# Mutating a minibinder against an allene oxide cyclase barrel-like protein

The target is an allene oxide cyclase barrel-like domain-containing protein from Actinomycetes.

Target sequence: MLELRMIEKTTKIHMNMEVDPRHVPVGWVALYFDDLYDESGTELIGKAYGVNHAIGERKSDGHMIQYVTEQFHLEDGSLCAEGPMDRQAVIAQEWVQIPVKGTAGIYLGMSGLWSWRLIDLTDPLIPLVSNIKLGP

Starting binder: MTREERRELRKRQAREFVDKVASDMRAKGEDIDEEVLRAFDRAVERAADVRIIYEVDDEFEDIVEEAARR

All structures and changes in binding described here are computed predictions, not laboratory measurements.

## 1. E30R+R46K

Would you rate E30R+R46K as positive, negative, or null for affinity?

Prediction: Negative, most likely. Binder Arg46, on helix 2, packs against target Glu82 and forms a salt bridge with it. Lysine keeps the bridge but rests on target Tyr67 instead. In a binder loop, Arg30 brings positive charge near target Lys12, which Glu30 only grazes. Repulsion or altered packing could explain the loss. The starting design remains the template, the best design so far, on which each variant is built and against which it is judged.

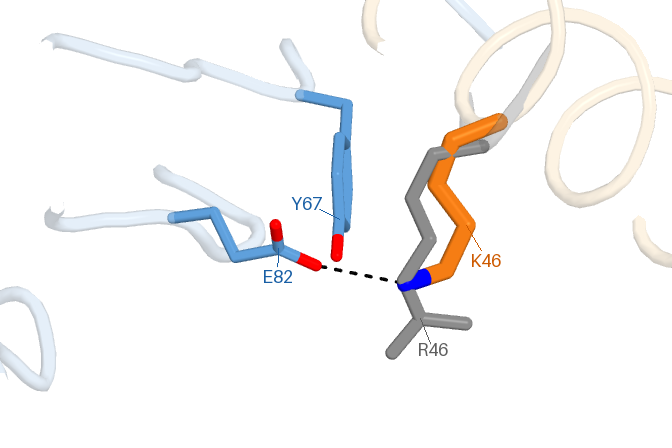
R46K beside target Tyr67 and Glu82, with the old side chain gray, the new one orange and target residues blue. Throughout, dashed lines are the polar contacts of just the one model drawn; only those that persist from model to model count as bonds in the text.

## 2. F17E+E61R

Is F17E+E61R expected to increase the binder's affinity for the target?

Prediction: Yes, an increase is expected. On binder helix 3, Glu61 has no lasting partner, whereas Arg61 hydrogen-bonds to the backbone of target Glu57 and lies against target Lys59 despite their like charges. On helix 1, Phe17 covers target His14, Met15, Asn16, Val29 and Leu31, of which Glu17 retains only Asn16. The binder also shifts, moving its Tyr54 from target Pro84 to Ile55 and Gly56. Arg61 may outweigh the lost packing, although it is not tested alone. This variant becomes the template.

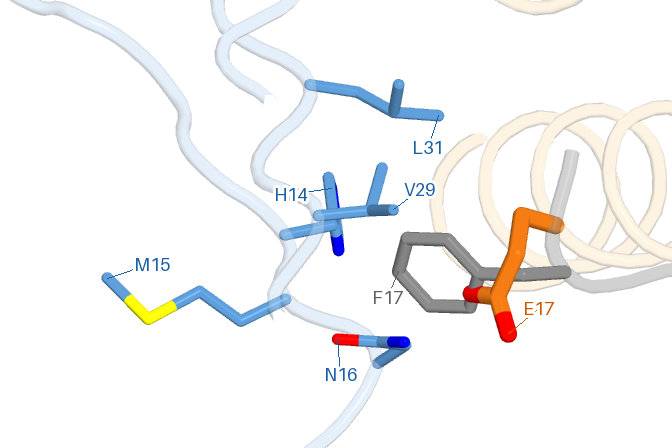
F17E with target His14, Met15, Asn16, Val29 and Leu31.

## 3. V18K+R46E

Might the V18K+R46E variant be expected to bind the target more poorly?

Prediction: Yes, much poorer binding is expected. No reliable bound structure emerges, so any explanation rests on the template. Glu46 would face target Glu82, turning a salt bridge into a likely repulsion. On binder helix 1, Lys18 would add charge near hydrophobic target Leu31, which Val18 just brushes. Neither mutation is kept.

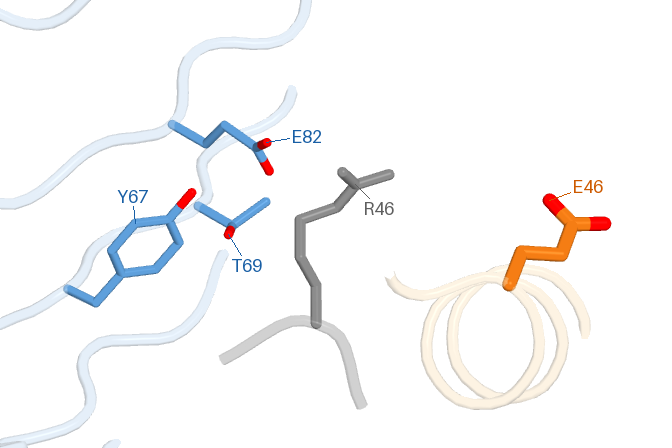
R46E, overlaid on the template's pose, with target Tyr67, Thr69 and Glu82.

## 4. E30Q+A68G

Is E30Q+A68G positive, negative, or null for affinity?

Prediction: Strongly negative, most likely. The variant cannot be placed on the target with confidence. In the template, binder Glu30 forms a salt bridge with target Lys12, and binder Ala68, on helix 3, sits against target Ile65, Pro84 and Met85. Glutamine removes the charge, while glycine removes the methyl group and may loosen the helix. The template stands.

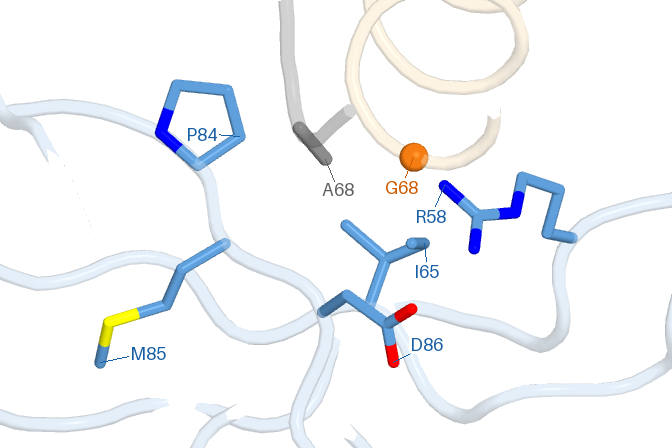
A68G, overlaid on the template's pose, near target Ile65, Pro84 and Met85.

## 5. F40I+A47Q

Is F40I+A47Q expected to increase affinity?

Prediction: Yes, affinity is expected to rise. Both positions lie on binder helix 2. Ala47 simply rests on target His53 and Tyr67. Gln47 hydrogen-bonds to the backbones of target Val51 and Tyr67 and to target Thr69, while its own backbone bonds to target His53. An amide both donates and accepts hydrogen bonds, which plausibly suits these strands. Meanwhile, Ile40 keeps target Leu31 and Tyr49 but loses the phenyl ring's contacts with target Phe33, Gly50 and Val51. Both mutations are carried forward.

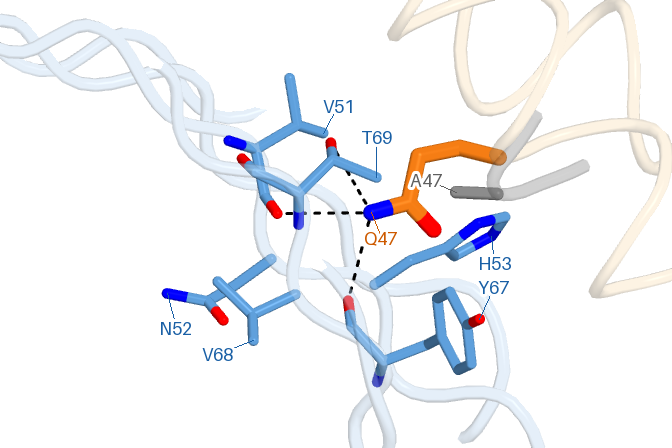
A47Q among target Val51, His53, Tyr67 and Thr69.

## 6. A43W+Q47I+R70W

Might A43W+Q47I+R70W weaken binding?

Prediction: Yes, far weaker binding is expected. On binder helix 2, Ala43 scarcely reaches target Thr69, whereas Trp43 spreads over target Leu31, Tyr49, Gly50, Val51 and Thr69. However, Ile47 loses the glutamine's hydrogen bonds and contacts only target His53. The binder's terminal Trp70, like the arginine before it, only skims the surface around target Trp95. Added hydrophobic bulk apparently fails to replace the polar bonds, and the variant is dropped.

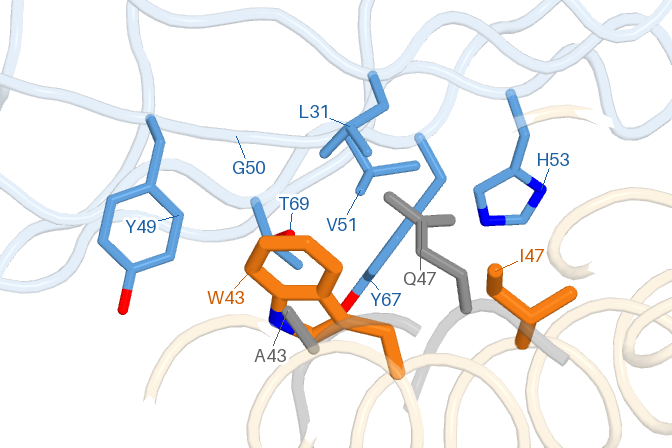
Q47I and A43W with target Leu31, Tyr49, Val51, His53, Tyr67 and Thr69.

## 7. I40G+Q47Y+R69Q

How would you rate I40G+Q47Y+R69Q for affinity: positive, negative, or null?

Prediction: Very negative, most likely. The modelled placement is too uncertain to read. Glycine would remove binder Ile40's packing against target Leu31 and Tyr49, and tyrosine probably cannot reproduce the bonds of binder Gln47. Arg69, on binder helix 3, has only a glancing contact with target Arg58, making its replacement a less obvious cause. The template is unchanged.

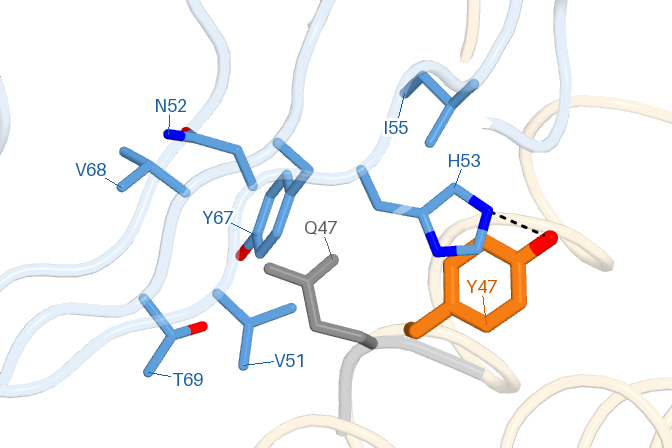
Q47Y near target Val51, His53, Ile55, Tyr67 and Thr69.

## 8. E17L+A68I

Should E17L+A68I increase affinity for the target?

Prediction: No; essentially no change is expected. Binder Glu17 now hydrogen-bonds to target His53 and, through its backbone, to target Asn16. Leucine exchanges those bonds for packing against target Asn16, Val29 and Leu31. Binder Ile68 keeps the alanine's contacts with target Pro84 and Met85 and adds Ile65, while binder Val21 loses target Met15 and Val29. Gains and losses may cancel, and the template stays.

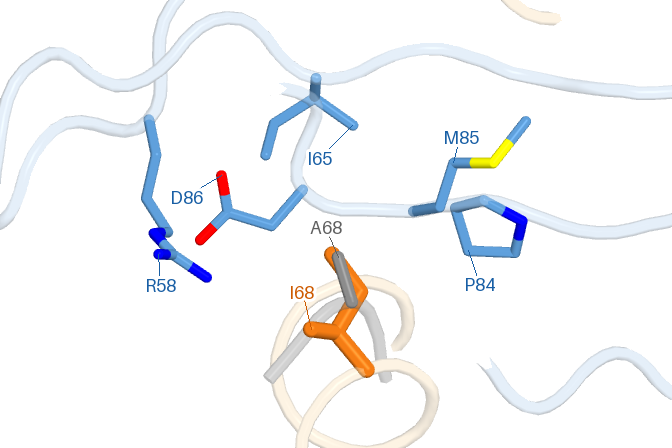
A68I beside target Ile65, Pro84 and Met85.

## 9. E30I+V50A+Y54F

Might the E30I+V50A+Y54F variant bind more poorly?

Prediction: Yes, it should bind far more poorly. No dependable complex is predicted. In the template, binder Glu30 pairs with target Lys12 and hydrogen-bonds to target His14, neither of which an isoleucine side chain can do. On helix 2, shrinking Val50 would reduce packing against target Tyr67, and Tyr54, lying over target Ile55 and Gly56, loses its hydroxyl. These effects cannot be separated, and none of the mutations is kept.

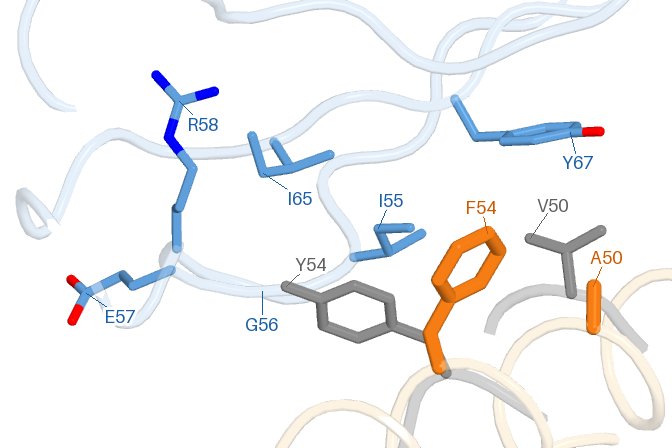
Y54F and V50A, overlaid on the template's pose, with target Ile55, Gly56 and Tyr67.

## 10. Q47L+E65T

Does Q47L+E65T rate as positive, negative, or null for affinity?

Prediction: Strongly negative, most likely. Binder Leu47 still fits against target Val51, His53 and Tyr67, but the glutamine's hydrogen bonds disappear. On helix 3, Thr65 preserves Glu65's contacts with target Arg58 but loses its bond to the backbone of target Lys59. Since leucine is close to glutamine in size, filling the space seems insufficient, though E65T may share the blame. The template is retained.

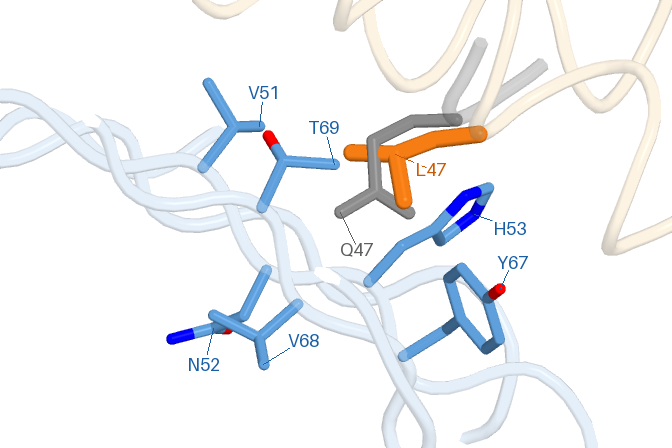
Q47L among target Val51, His53, Tyr67 and Thr69.

## 11. D24R+Q47Y

Is D24R+Q47Y expected to raise affinity?

Prediction: No; a large decrease is expected. The variant finds no convincing position on the target. Asp24, on binder helix 1, hydrogen-bonds to target His14 in the template, and a long, positive arginine may break that link. Tyrosine again displaces binder Gln47, this time with a different companion mutation, strengthening the suspicion that a ring fits poorly there. Both are discarded.

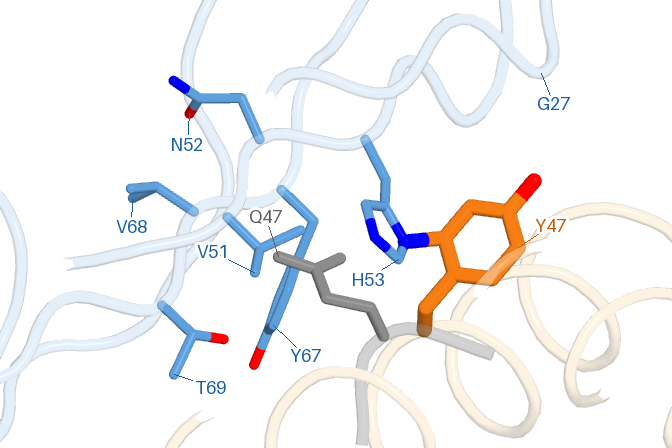
Q47Y with target Gly27, Val51, His53, Tyr67 and Thr69.

## 12. E17F

Might the E17F variant be expected to bind more poorly?

Prediction: No; it should bind better. Restoring binder Phe17 gives up the glutamate's hydrogen bonds and recovers packing across target His14, Met15, Asn16, Val29 and Leu31. This single mutation earns the credit, probably because a broad ring suits the partly hydrophobic patch. It also suggests that variant 2 owes its gain to E61R. E17F joins the template.

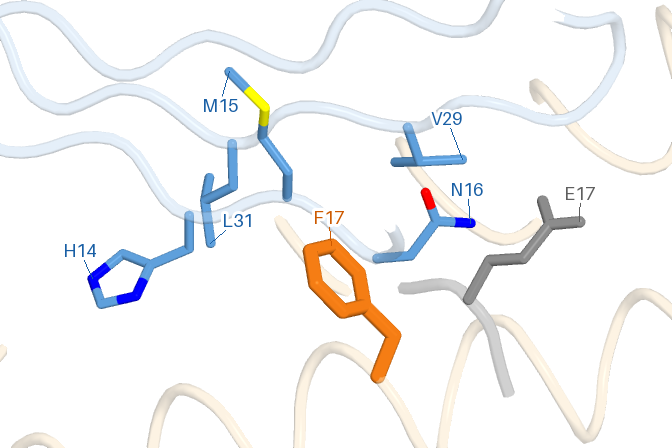
E17F, with the old binder overlaid on the new pose, beside target His14, Met15, Asn16, Val29 and Leu31.

## 13. Q47F+R70H

Would you call Q47F+R70H positive, negative, or null for affinity?

Prediction: Sharply negative, most likely. The bound arrangement is unresolved. Binder Arg70 only grazes target Trp95, Val96 and Gln97 in the template, so suspicion falls on Phe47, whose ring cannot replace the glutamine's hydrogen bonds to target Val51, Tyr67 and Thr69. The variant is set aside.

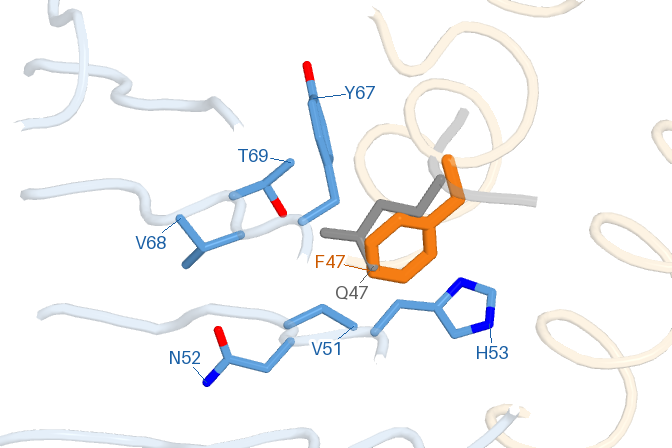
Q47F near target Val51, His53, Tyr67 and Thr69.

## 14. I40F+A48V+F60Y

Is I40F+A48V+F60Y expected to increase affinity?

Prediction: Yes, an increase is expected. Binder Ile40 now contacts only target Leu31, whereas Phe40 also reaches target Phe33, Tyr49, Gly50 and Val51. Position 48, on helix 2, hardly meets target His53 as either alanine or valine, and position 60, on helix 3, makes no persistent target contact with either ring. The restored Phe40 is the likeliest contributor, though it is not isolated. All three mutations enter the template.

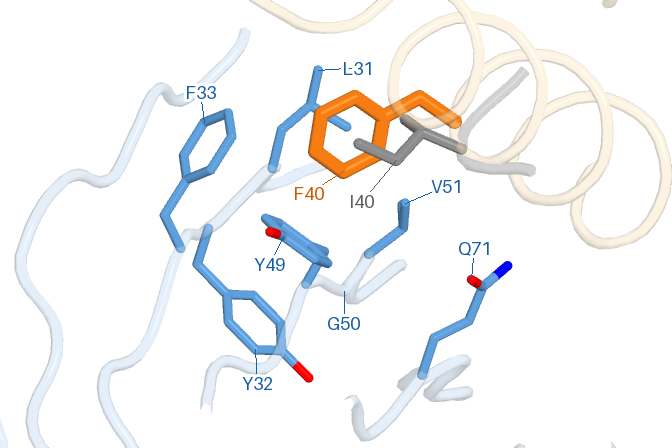
I40F with target Leu31, Phe33, Tyr49, Gly50 and Val51.

## 15. M25F+A67E

Might M25F+A67E make binding poorer?

Prediction: No; binding should be similar. On binder helix 1, Phe25 keeps the methionine's contacts with target Lys12 and Phe33 and adds His14. On helix 3, Glu67 leans on target Pro84 as alanine does. Binder Glu30 also gains a salt bridge with target Lys12, so the contacts do not explain the lack of improvement. The template stays.

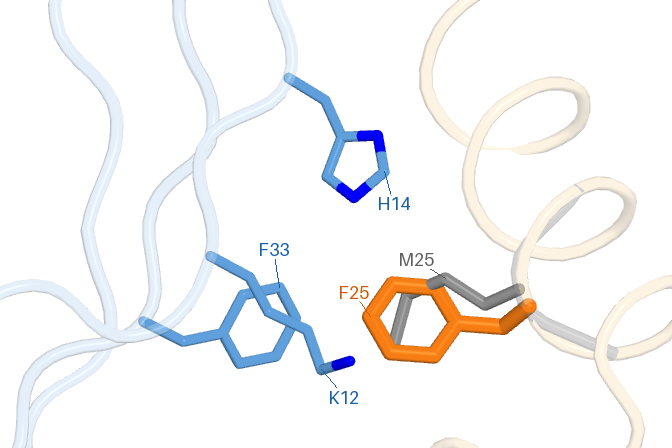
M25F beside target Lys12, His14 and Phe33.

## 16. F17S+A39P+R46L

Is F17S+A39P+R46L positive, negative, or null for affinity?

Prediction: Strongly negative, most likely. No trustworthy binding geometry results. Serine would uncover much of the patch beneath binder Phe17, and Leu46 cannot form a salt bridge with target Glu82. Binder Ala39 makes little contact with target Gln71, but proline there could distort helix 2. None is adopted.

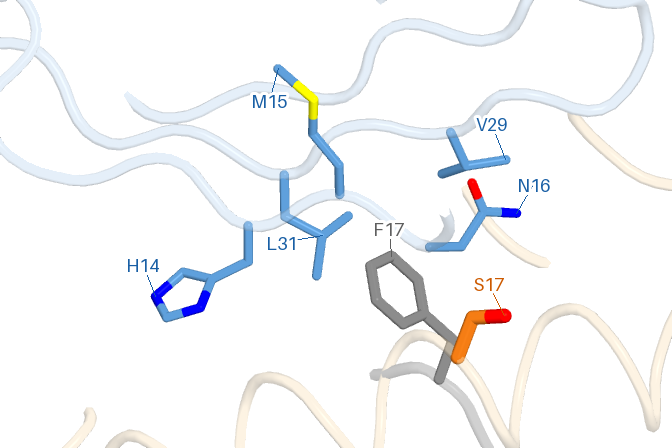
F17S, overlaid on the template's pose, with target His14, Met15, Asn16, Val29 and Leu31.

## The resulting design

Variant 14 is the best overall and is predicted to bind far better than the start. With binder Phe17 and Phe40 both restored, its net mutations are A47Q+A48V+F60Y+E61R.

Final binder: MTREERRELRKRQAREFVDKVASDMRAKGEDIDEEVLRAFDRAVERQVDVRIIYEVDDEYRDIVEEAARR

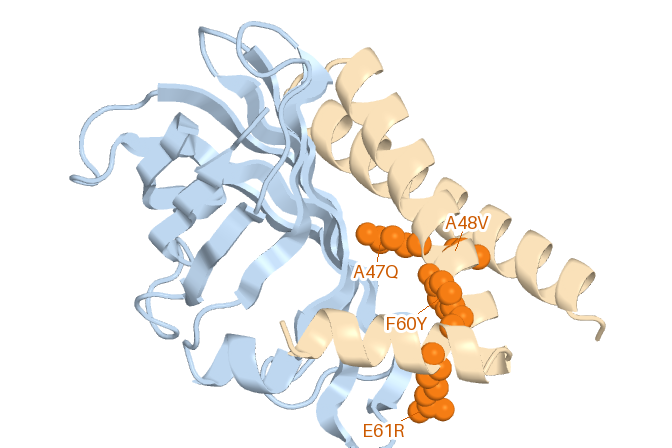
The final complex, with the target pale blue, the binder pale orange and side chains that differ from the start as orange spheres.

## What the target wants

The predictions favor phenylalanine at binder positions 17 and 40, covering the patches around target Leu31. At position 47 they favor glutamine, hydrogen-bonded to target Thr69 and the backbone of target Val51. They also support binder Arg46 opposite target Glu82, binder Arg61 reaching the backbone of target Glu57, and binder Glu30 near target Lys12. More tentatively, they favor keeping binder Val50, Tyr54 and Ala68 for packing, and binder Glu65 for its bond to the target backbone.

They disfavor aliphatic or aromatic replacements for binder Gln47, loss or reversal of charge at positions 30 and 46, and glycine or proline within the contacting helices. These cautions are inferred from combined mutations; only the preference for phenylalanine over glutamate at position 17 rests on a single change.